The binding site on this XRE family transcriptional regulator posed a mixed chemical problem. Tyrosine rings and leucine side chains offered nonpolar surface to cover, but they lay among charged groups and exposed loop backbone, which are costly to take out of water without a polar partner. Every structure and binding effect described here was computed, and none was measured.

Target sequence: MESAALTPFGKEIKKRLIDINHTQAWLIEQVASVTGLYFDRSYMCKIQTGQLATPKIVQAIREILDLPEQAQDTTQPVQ

Starting design, a 66-residue minibinder: QSLLELLLMEMREHKMLRIMYPHFLEIARRRGKEIAIRHLRNFARQFETPKAQELAEKFVEEIKAL

Folding the sequences together gives this model.
């Protein structure tokens, strides 16, 4: 498990999963099903810590969890 | 403008591939090269630039050579 800090997006994902009473594993499966793309727990961790911001995965998470489209630090970080 | 946007997208996509590549190497070590290649190619399907596709296939060749 990586020890990097959660971004605001990563925290919102965790909060929303609690609110709708679903697990992270459930979300991973929903995202993989909707997108047809490779997705697993390690990849989710990288999304939640801001190490990755792959647009199709991020959008699927937002749609599945009904999260507002925003937060520049969760979209397309360029270094 | 269009060229600048393409270059920025290429840089982003290259970076994302490089971030995930060690994970696919670990999959290759633990579960086999064929599984890792399948996942890497699936991961790369979301990338739009030709340069990212080229890098993804370079990584596939590196995994095959392990």
């Amino acid at each position: 498990m990586e020890s990097a800090a959660l971004t605001p997006f990563g925290k919102e994902i965790k909060k929303r999963l609690i609110d709708i009473n679903h697990t992270q594993a459930w979300l991973i499966e929903q995202v993989a099903s909707v997108t047809g793309l490779y997705f697993d727990r390690s990849y989710m961790c990288k999304i939640q810590t801001g190490q990755l911001a792959t647009p199709k995965i991020v959008q699927a998470i937002r749609e599945i969890l009904d999260l507002p489209e925003q937060a520049q630090d969760t979209t397309q970080p360029v270094q | 403008q269009s060229l600048l946007e393409l270059l920025l997208m290429e840089m982003r996509e290259h970076k994302m591939l490089r971030i995930m590549y060690p994970h696919f190497l670990e999959i290759a070590r633990r579960r086999g090269k064929e599984i890792a290649i399948r996942h890497l190619r699936n991961f790369a399907r979301q990338f739009e630039t030709p340069k990212a596709q080229e890098l993804a296939e370079k990584f596939v060749e590196e995994i095959k050579a392990l």

From the binder's first helix, Met16, Ile19 and Met20 gathered around target Leu52, while His23 and Phe24 met target Tyr38. From the second helix, His39, Asn42, Phe43, Arg45 and Gln46 faced the target's Gly36 to Tyr38 loop, Tyr43 and Thr54. Each step mutated the running best, and mutations were carried forward only where stated.

## Step 1: His23Met

By the model's reckoning, the His23Met variant was a far weaker binder than the starting design. His23 had hydrogen-bonded to target Tyr38 and Asp40 while resting against the tyrosine. Methionine has no ring and no hydrogen-bond donor in its side chain, which probably explains why the variant could not be placed reliably on the target.

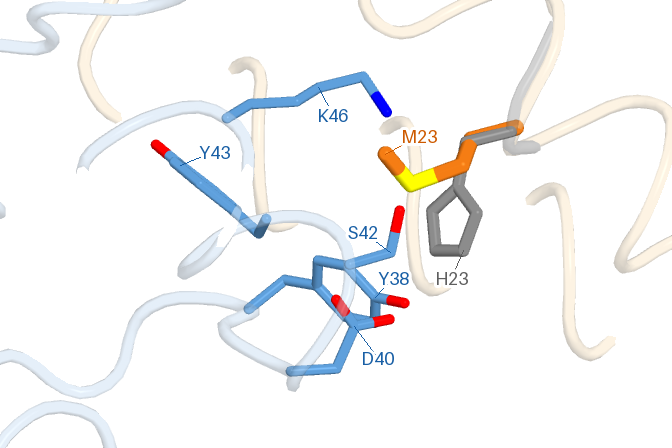
His23Met laid onto the earlier pose, with the old side chain in gray, the new one in orange and target residues, including Tyr38 and Asp40, in blue. Only one of the repeated predictions is pictured each time, with dashes for its possible hydrogen bonds; only those that persist from model to model count as bonds in the text.

## Step 2: Met20Tyr/His23Phe

Carrying Met20Tyr/His23Phe, the binder was predicted to attach much less firmly. Flexible Met20 had fitted among target Tyr43, Lys46 and Leu52, where a rigid tyrosine may have been too bulky. Phenylalanine kept a ring at binder position 23 but lacked histidine's hydrogen-bonding nitrogens. No convincing complex emerged, and either mutation could have been responsible.

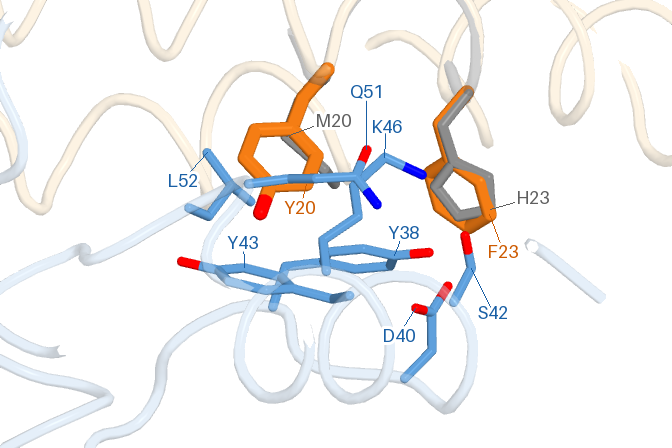
Met20Tyr/His23Phe overlaid on the earlier pose near target Tyr38, Asp40, Tyr43, Lys46 and Leu52.

## Step 3: His14Ile

With His14Ile introduced, the computed affinity fell sharply. This first-helix histidine had no lasting contact with the target, yet the binding mode became uncertain. The contacts did not explain the loss, although an effect on the binder's own fold was possible.

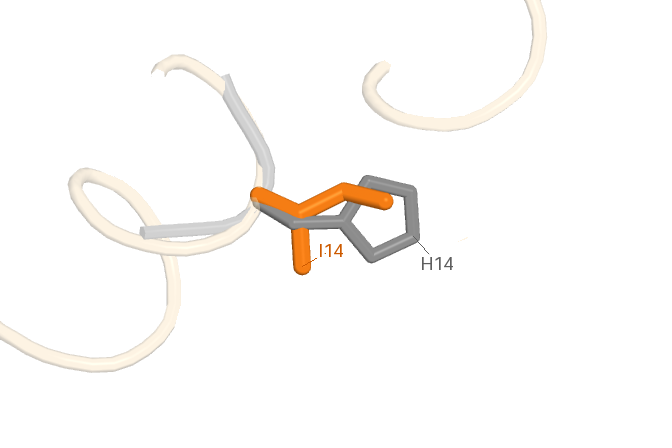
His14Ile, with no target residue close enough to be drawn.

## Step 4: Leu3Lys/Asn42Gln/Ala65Lys

The Leu3Lys/Asn42Gln/Ala65Lys form performed better than the starting design in the predictions, and all three mutations were carried forward. Binder Asn42 had hydrogen-bonded to the backbone of target Gly36 and Tyr38. Glutamine, longer by one methylene, kept the Gly36 bond, gave up the Tyr38 bond and lay along target Gly36, Leu37 and Tyr38. Binder His23 also stopped resting against that tyrosine.

Binder positions 3 and 65, in the first and third helices, made no consistent target contact before or after. A better fit of glutamine along the loop was therefore a plausible cause, but its effect was not separated from that of the lysines.

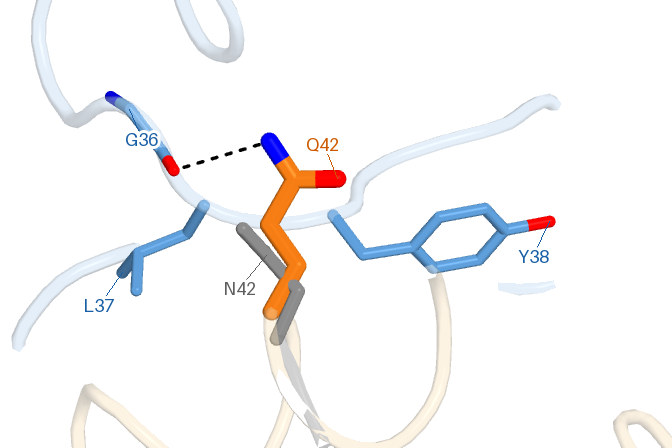
Asn42Gln beside target Gly36, Leu37 and Tyr38.

## Step 5: Phe47Gln

The Phe47Gln variant was expected to bind far more weakly than the running best. Phe47, in the binder loop after the second helix, had only grazed target Thr54, but with glutamine there the binder had no clear placement. So light a contact hardly accounted for this, and the ring may instead have supported the binder's own structure.

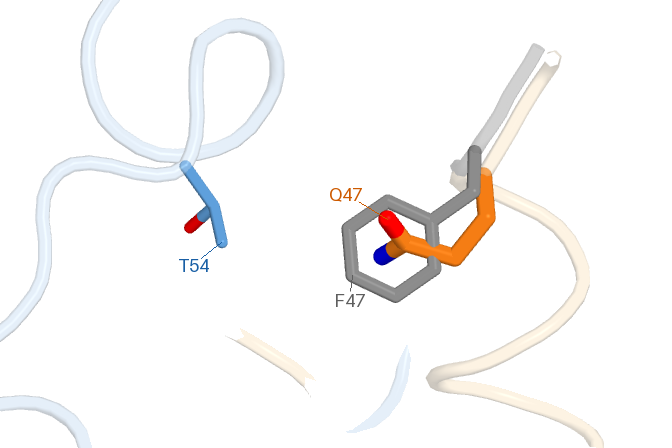
Phe47Gln superimposed on the earlier pose near target Thr54.

## Step 6: Ile19Val/Phe43Arg

Following Ile19Val/Phe43Arg, the modelled complex was much less stable. Binder Ile19 had leaned on target Lys46 and Leu52, and binder Phe43 on target Tyr43. Valine shortened one nonpolar side chain, while arginine replaced the other with a charge that would be costly to bury. Either could explain why the variant found no dependable fit.

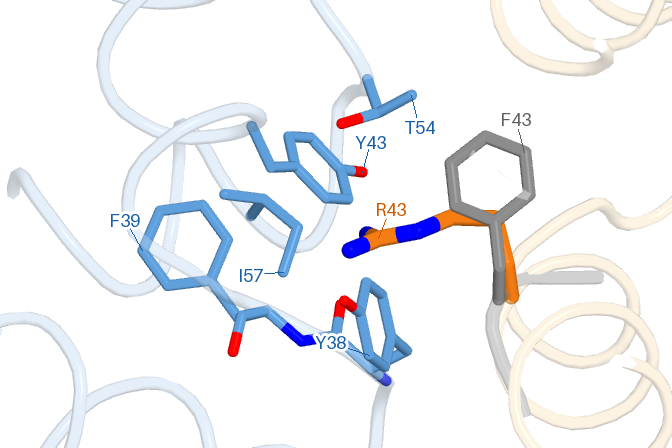
Phe43Arg laid onto the earlier pose among target Tyr38, Phe39, Tyr43, Thr54 and Ile57.

## Step 7: Phe24Ser

The model rated the Phe24Ser variant a far weaker binder than the running best. Binder Phe24 had sat against target Tyr38. Small, polar serine probably left that ring poorly covered, and no well-defined complex remained.

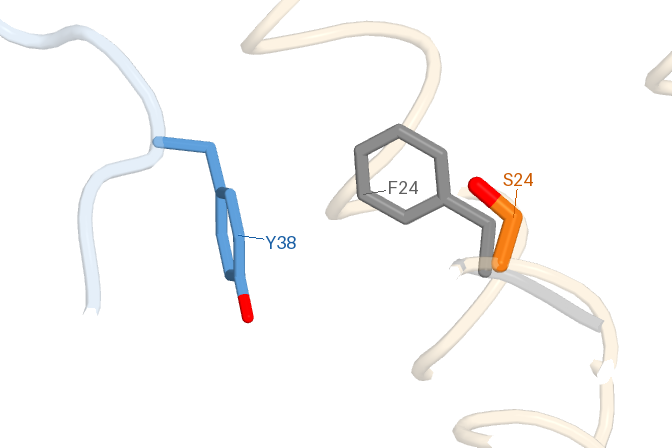
Phe24Ser overlaid on the earlier pose beside target Tyr38.

## Step 8: Gln46Val

Carrying Gln46Val, the binder was expected to hold the target much less firmly. In the running best, Gln46 touched target Leu37 and Thr54 and hydrogen-bonded to target Tyr43 and Thr54. Valine is shorter, lacks the amide and suits a helix less well, all of which may have contributed to the variant's uncertain placement.

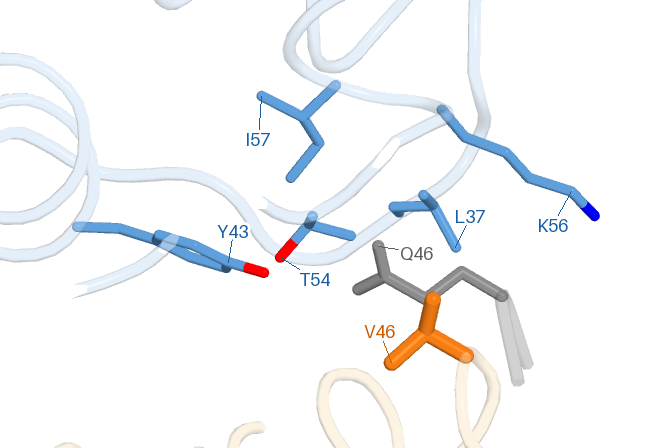
Gln46Val with target Leu37, Tyr43, Thr54, Lys56 and Ile57.

## Step 9: Phe47Lys

With Phe47Lys introduced, predicted affinity dropped steeply. The binder lost the ring that had brushed target Thr54, and no trustworthy arrangement was found. Since neutral glutamine had also fared badly here, loss of the hydrophobic ring seemed a likelier cause than the added charge.

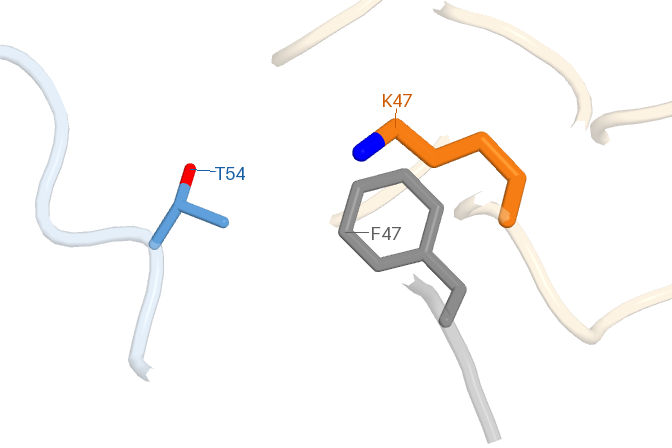
Phe47Lys near target Thr54.

## Step 10: Met11Arg/Gln42Asn/Glu48Pro

Against the target, the Met11Arg/Gln42Asn/Glu48Pro form was computed to perform far worse than the running best. Binder Met11, in the first helix, and Glu48, in a loop, had no persistent target contacts, whereas Gln42 had lined the target's Gly36 to Tyr38 loop. The variant's contacts could not be assigned. The shorter amide, the new charge and a loop constrained by proline were all possible causes.

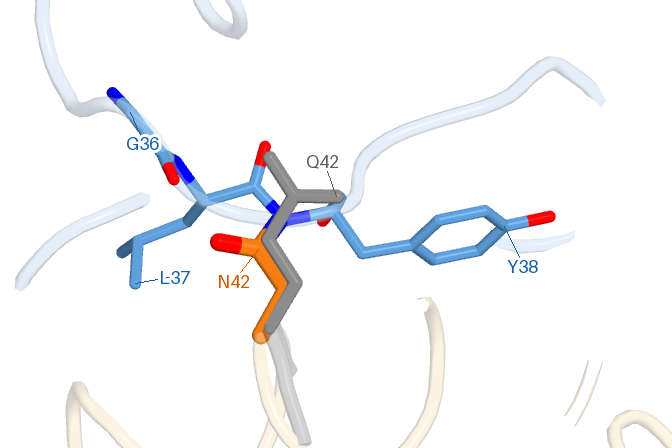
Gln42Asn laid onto the earlier pose by target Gly36, Leu37 and Tyr38.

## Step 11: Phe24Val

The Phe24Val variant was predicted to show much weaker binding than the running best. Valine kept binder position 24 nonpolar but, like serine, gave no settled complex. Hydrophobicity alone was apparently insufficient, and covering target Tyr38 probably required the reach or flat face of the ring.

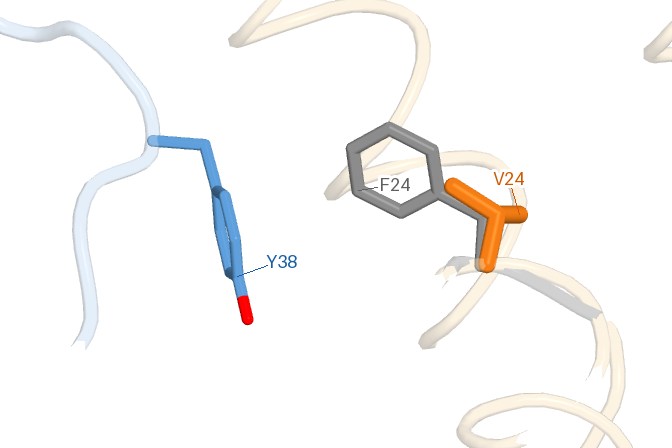
Phe24Val superimposed on the earlier pose next to target Tyr38.

## Step 12: Ile19Tyr/Phe47Asn

Following Ile19Tyr/Phe47Asn, the computed complex was far less stable. Tyrosine put a large ring where binder Ile19 had met target Lys46 and Leu52, and asparagine removed the ring near target Thr54. The binding geometry was left unresolved. Given the earlier Phe47 results, asparagine alone might have done this, so little could be concluded about the tyrosine.

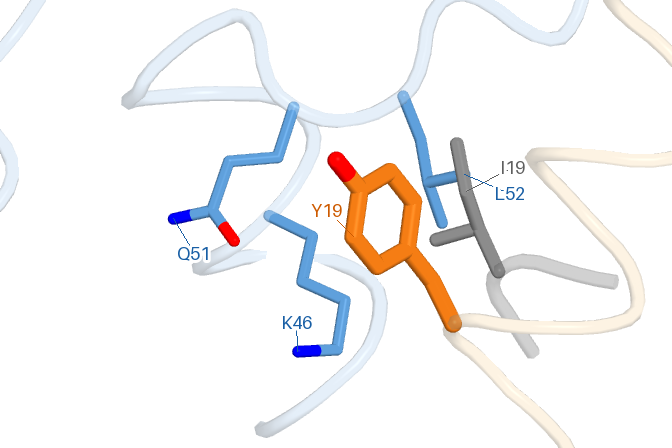
Ile19Tyr with target Lys46, Gln51 and Leu52.

## Step 13: Lys3Arg/Gln42Asn/Lys65Ala

By the model's estimate, the Lys3Arg/Gln42Asn/Lys65Ala variant was a much weaker binder than the running best. Binder Asn42 still touched target Leu37 and Tyr38, but hydrogen-bonded to the backbone of Tyr38 in place of Gly36. Binder His23 settled back against target Tyr38, while binder Ile19 lost touch with target Leu52. Positions 3 and 65 again had no regular target partner. This supported the case for glutamine at position 42 without isolating it.

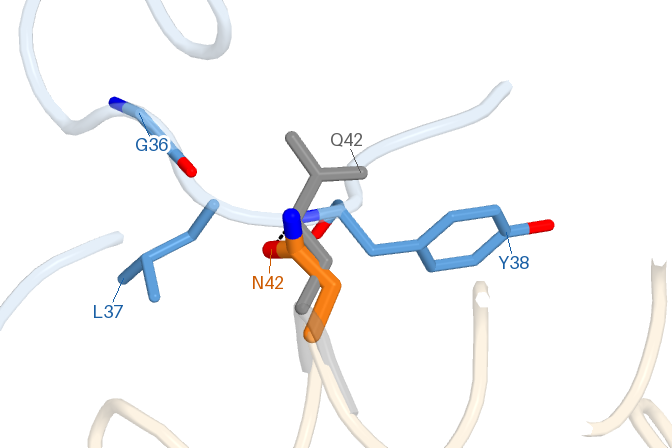
Gln42Asn alongside target Gly36, Leu37 and Tyr38.

## Step 14: Ile19Val/His23Ile

Carrying Ile19Val/His23Ile, the binder attached far less firmly in the model. Isoleucine could not reproduce the hydrogen bonds from His23 to target Tyr38 and Asp40, and valine offered less surface to target Lys46 and Leu52. No reliable placement resulted. The histidine loss may have sufficed, as in step 1, but Ile19Val was never tested alone.

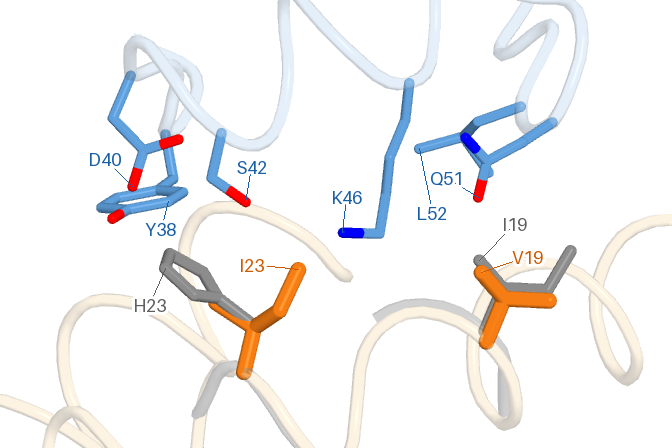
Ile19Val/His23Ile overlaid on the earlier pose near target Tyr38, Asp40, Lys46 and Leu52.

## Step 15: Ile19Phe/His39Met

With Ile19Phe/His39Met introduced, modelled affinity fell a long way. Phenylalanine may have crowded the spot that binder Ile19 occupied beside target Lys46 and Leu52, while methionine removed a second-helix ring that had flanked target Tyr38. The resulting structure was too uncertain to distinguish these explanations.

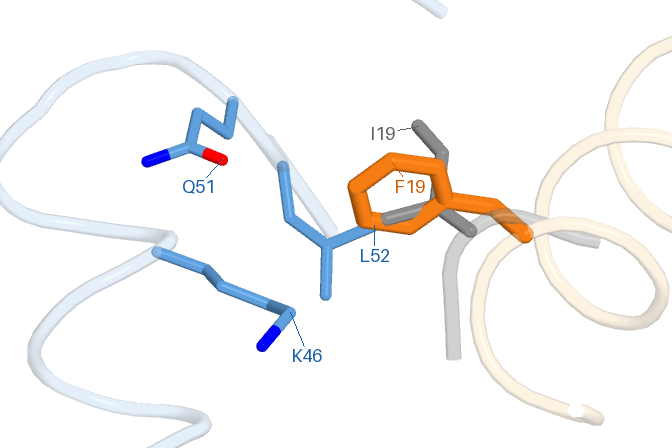
Ile19Phe facing target Lys46, Gln51 and Leu52.

## Step 16: Phe43Tyr

The Phe43Tyr form was predicted to perform worse than the running best. The binder's new tyrosine kept the ring contact with target Tyr43. Binder Met20 and His23 came to rest against target Tyr38, and His23 no longer lay snugly against target Asp40. The added hydroxyl may have been awkward to bury or may have nudged the interface, though the loss was milder than the earlier ones.

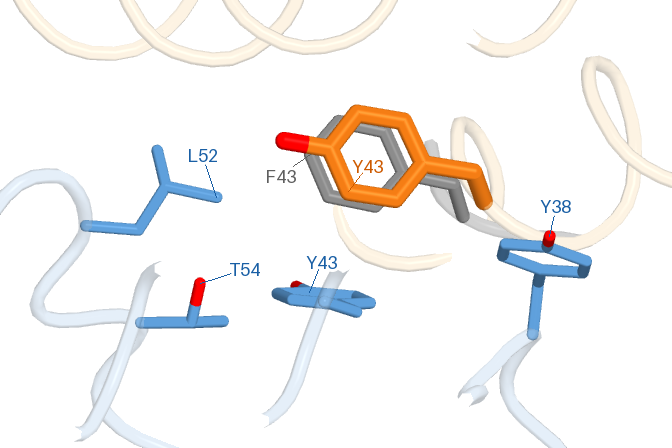
The binder's Phe43Tyr mutation with target Tyr38, Tyr43, Leu52 and Thr54.

## Step 17: Glu48Asp

The Glu48Asp variant was expected to bind more strongly than the running best, and it was carried forward. Binder Glu48 had made no lasting target contact, whereas aspartate lightly touched target Lys56, and neighboring binder Phe47 sat more fully against target Thr54. Both acids carry the same charge, so the gain probably came from how the shorter side chain arranged the loop. Attraction to the lysine may have helped, but that contact was marginal.

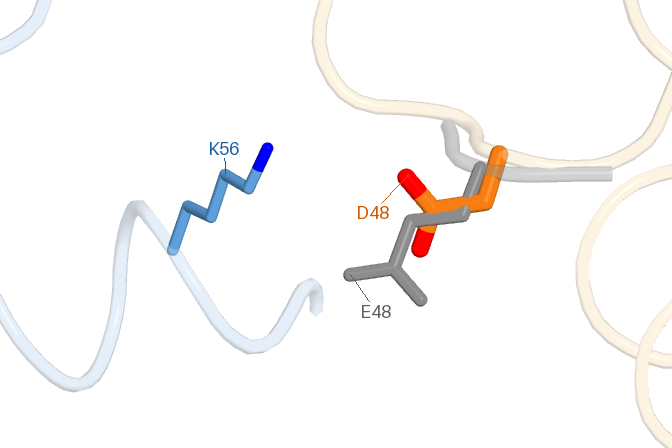
Glu48Asp near target Lys56.

## Step 18: Met16Asp/Arg30Glu

Following Met16Asp/Arg30Glu, the predicted complex was more stable, and both first-helix mutations were kept. Binder Asp16 lay against target Leu52 and Thr54 as methionine had, and position 30 had no consistent target contact in either form. Binder Met20 gained contact with target Tyr38, while binder His23 fitted less closely against target Asp40.

These shifts did not clearly explain the gain. Both mutations made the binder more negative, which may have suited a site containing target Lys46 and Lys56, but neither could be credited alone.

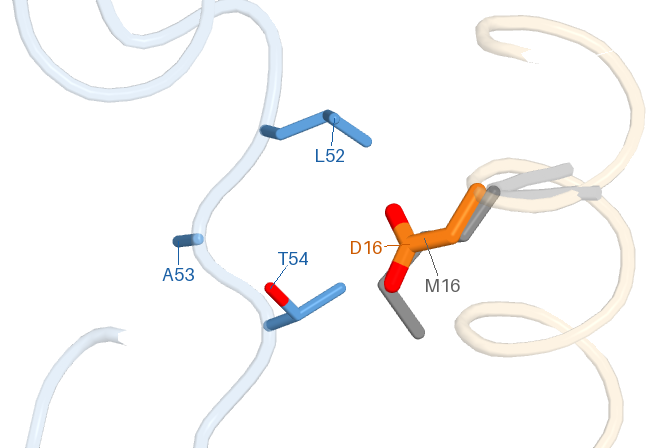
Met16Asp beside target Leu52, Ala53 and Thr54.

## Step 19: Phe24Ile

The model judged the Phe24Ile variant a far weaker binder than the running best. Even a sizeable aliphatic side chain gave no credible complex when it replaced the ring against target Tyr38. Together with serine and valine, this suggested that binder position 24 depended on phenylalanine's aromatic shape.

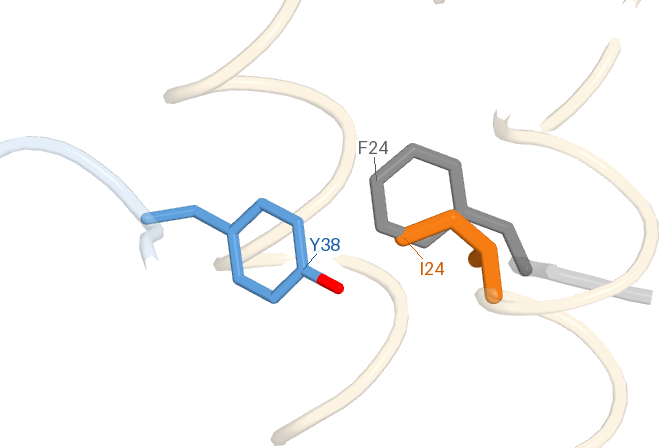
Phe24Ile next to target Tyr38.

## What the target wants from a binder

The best design overall came from step 18 and carried Leu3Lys/Met16Asp/Arg30Glu/Asn42Gln/Glu48Asp/Ala65Lys. It was predicted to bind far better than the starting design, and its interface was modelled with confidence.

Final sequence: QSKLELLLMEMREHKDLRIMYPHFLEIARERGKEIAIRHLRQFARQFDTPKAQELAEKFVEEIKKL

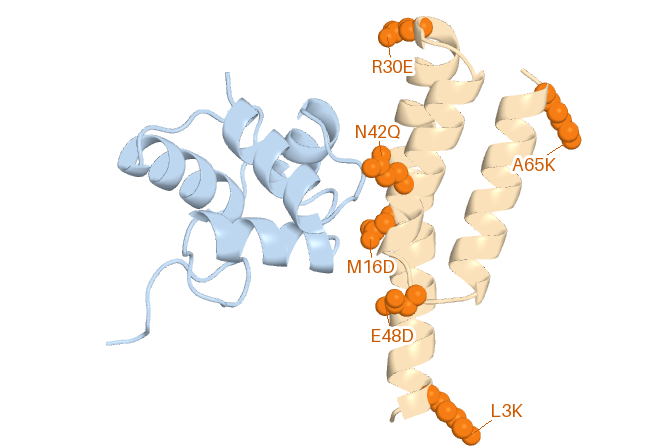
The final complex, with the target in pale blue, the binder in pale orange and side chains that differ from the start as orange spheres.

The predictions favored nonpolar cover for the target's tyrosines and Leu52. Binder Phe24 and His39 set rings against target Tyr38, and binder position 43 met target Tyr43 better as phenylalanine than as tyrosine. Binder Ile19 and Met20 covered target Lys46 and Leu52, with the methionine also reaching both tyrosines. Positions 19, 20 and 39 were only mutated alongside others, so their requirements were less certain.

Around these, the favored binder placed polar groups of suitable length. Its His23 hydrogen-bonded to target Asp40 and touched target Ser42, its Gln46 bonded to target Tyr43, and its Gln42 and Arg45 bonded to the backbone of target Gly36. Aspartate was preferred to glutamate at binder position 48 and was accommodated at position 16 together with Glu30.

The predictions argued against removing the binder's Phe24 ring or replacing its His23 or Gln46 with nonpolar side chains. They also disfavored isoleucine at binder position 14 and polar residues at 47, so having little target contact did not make a position safe to change.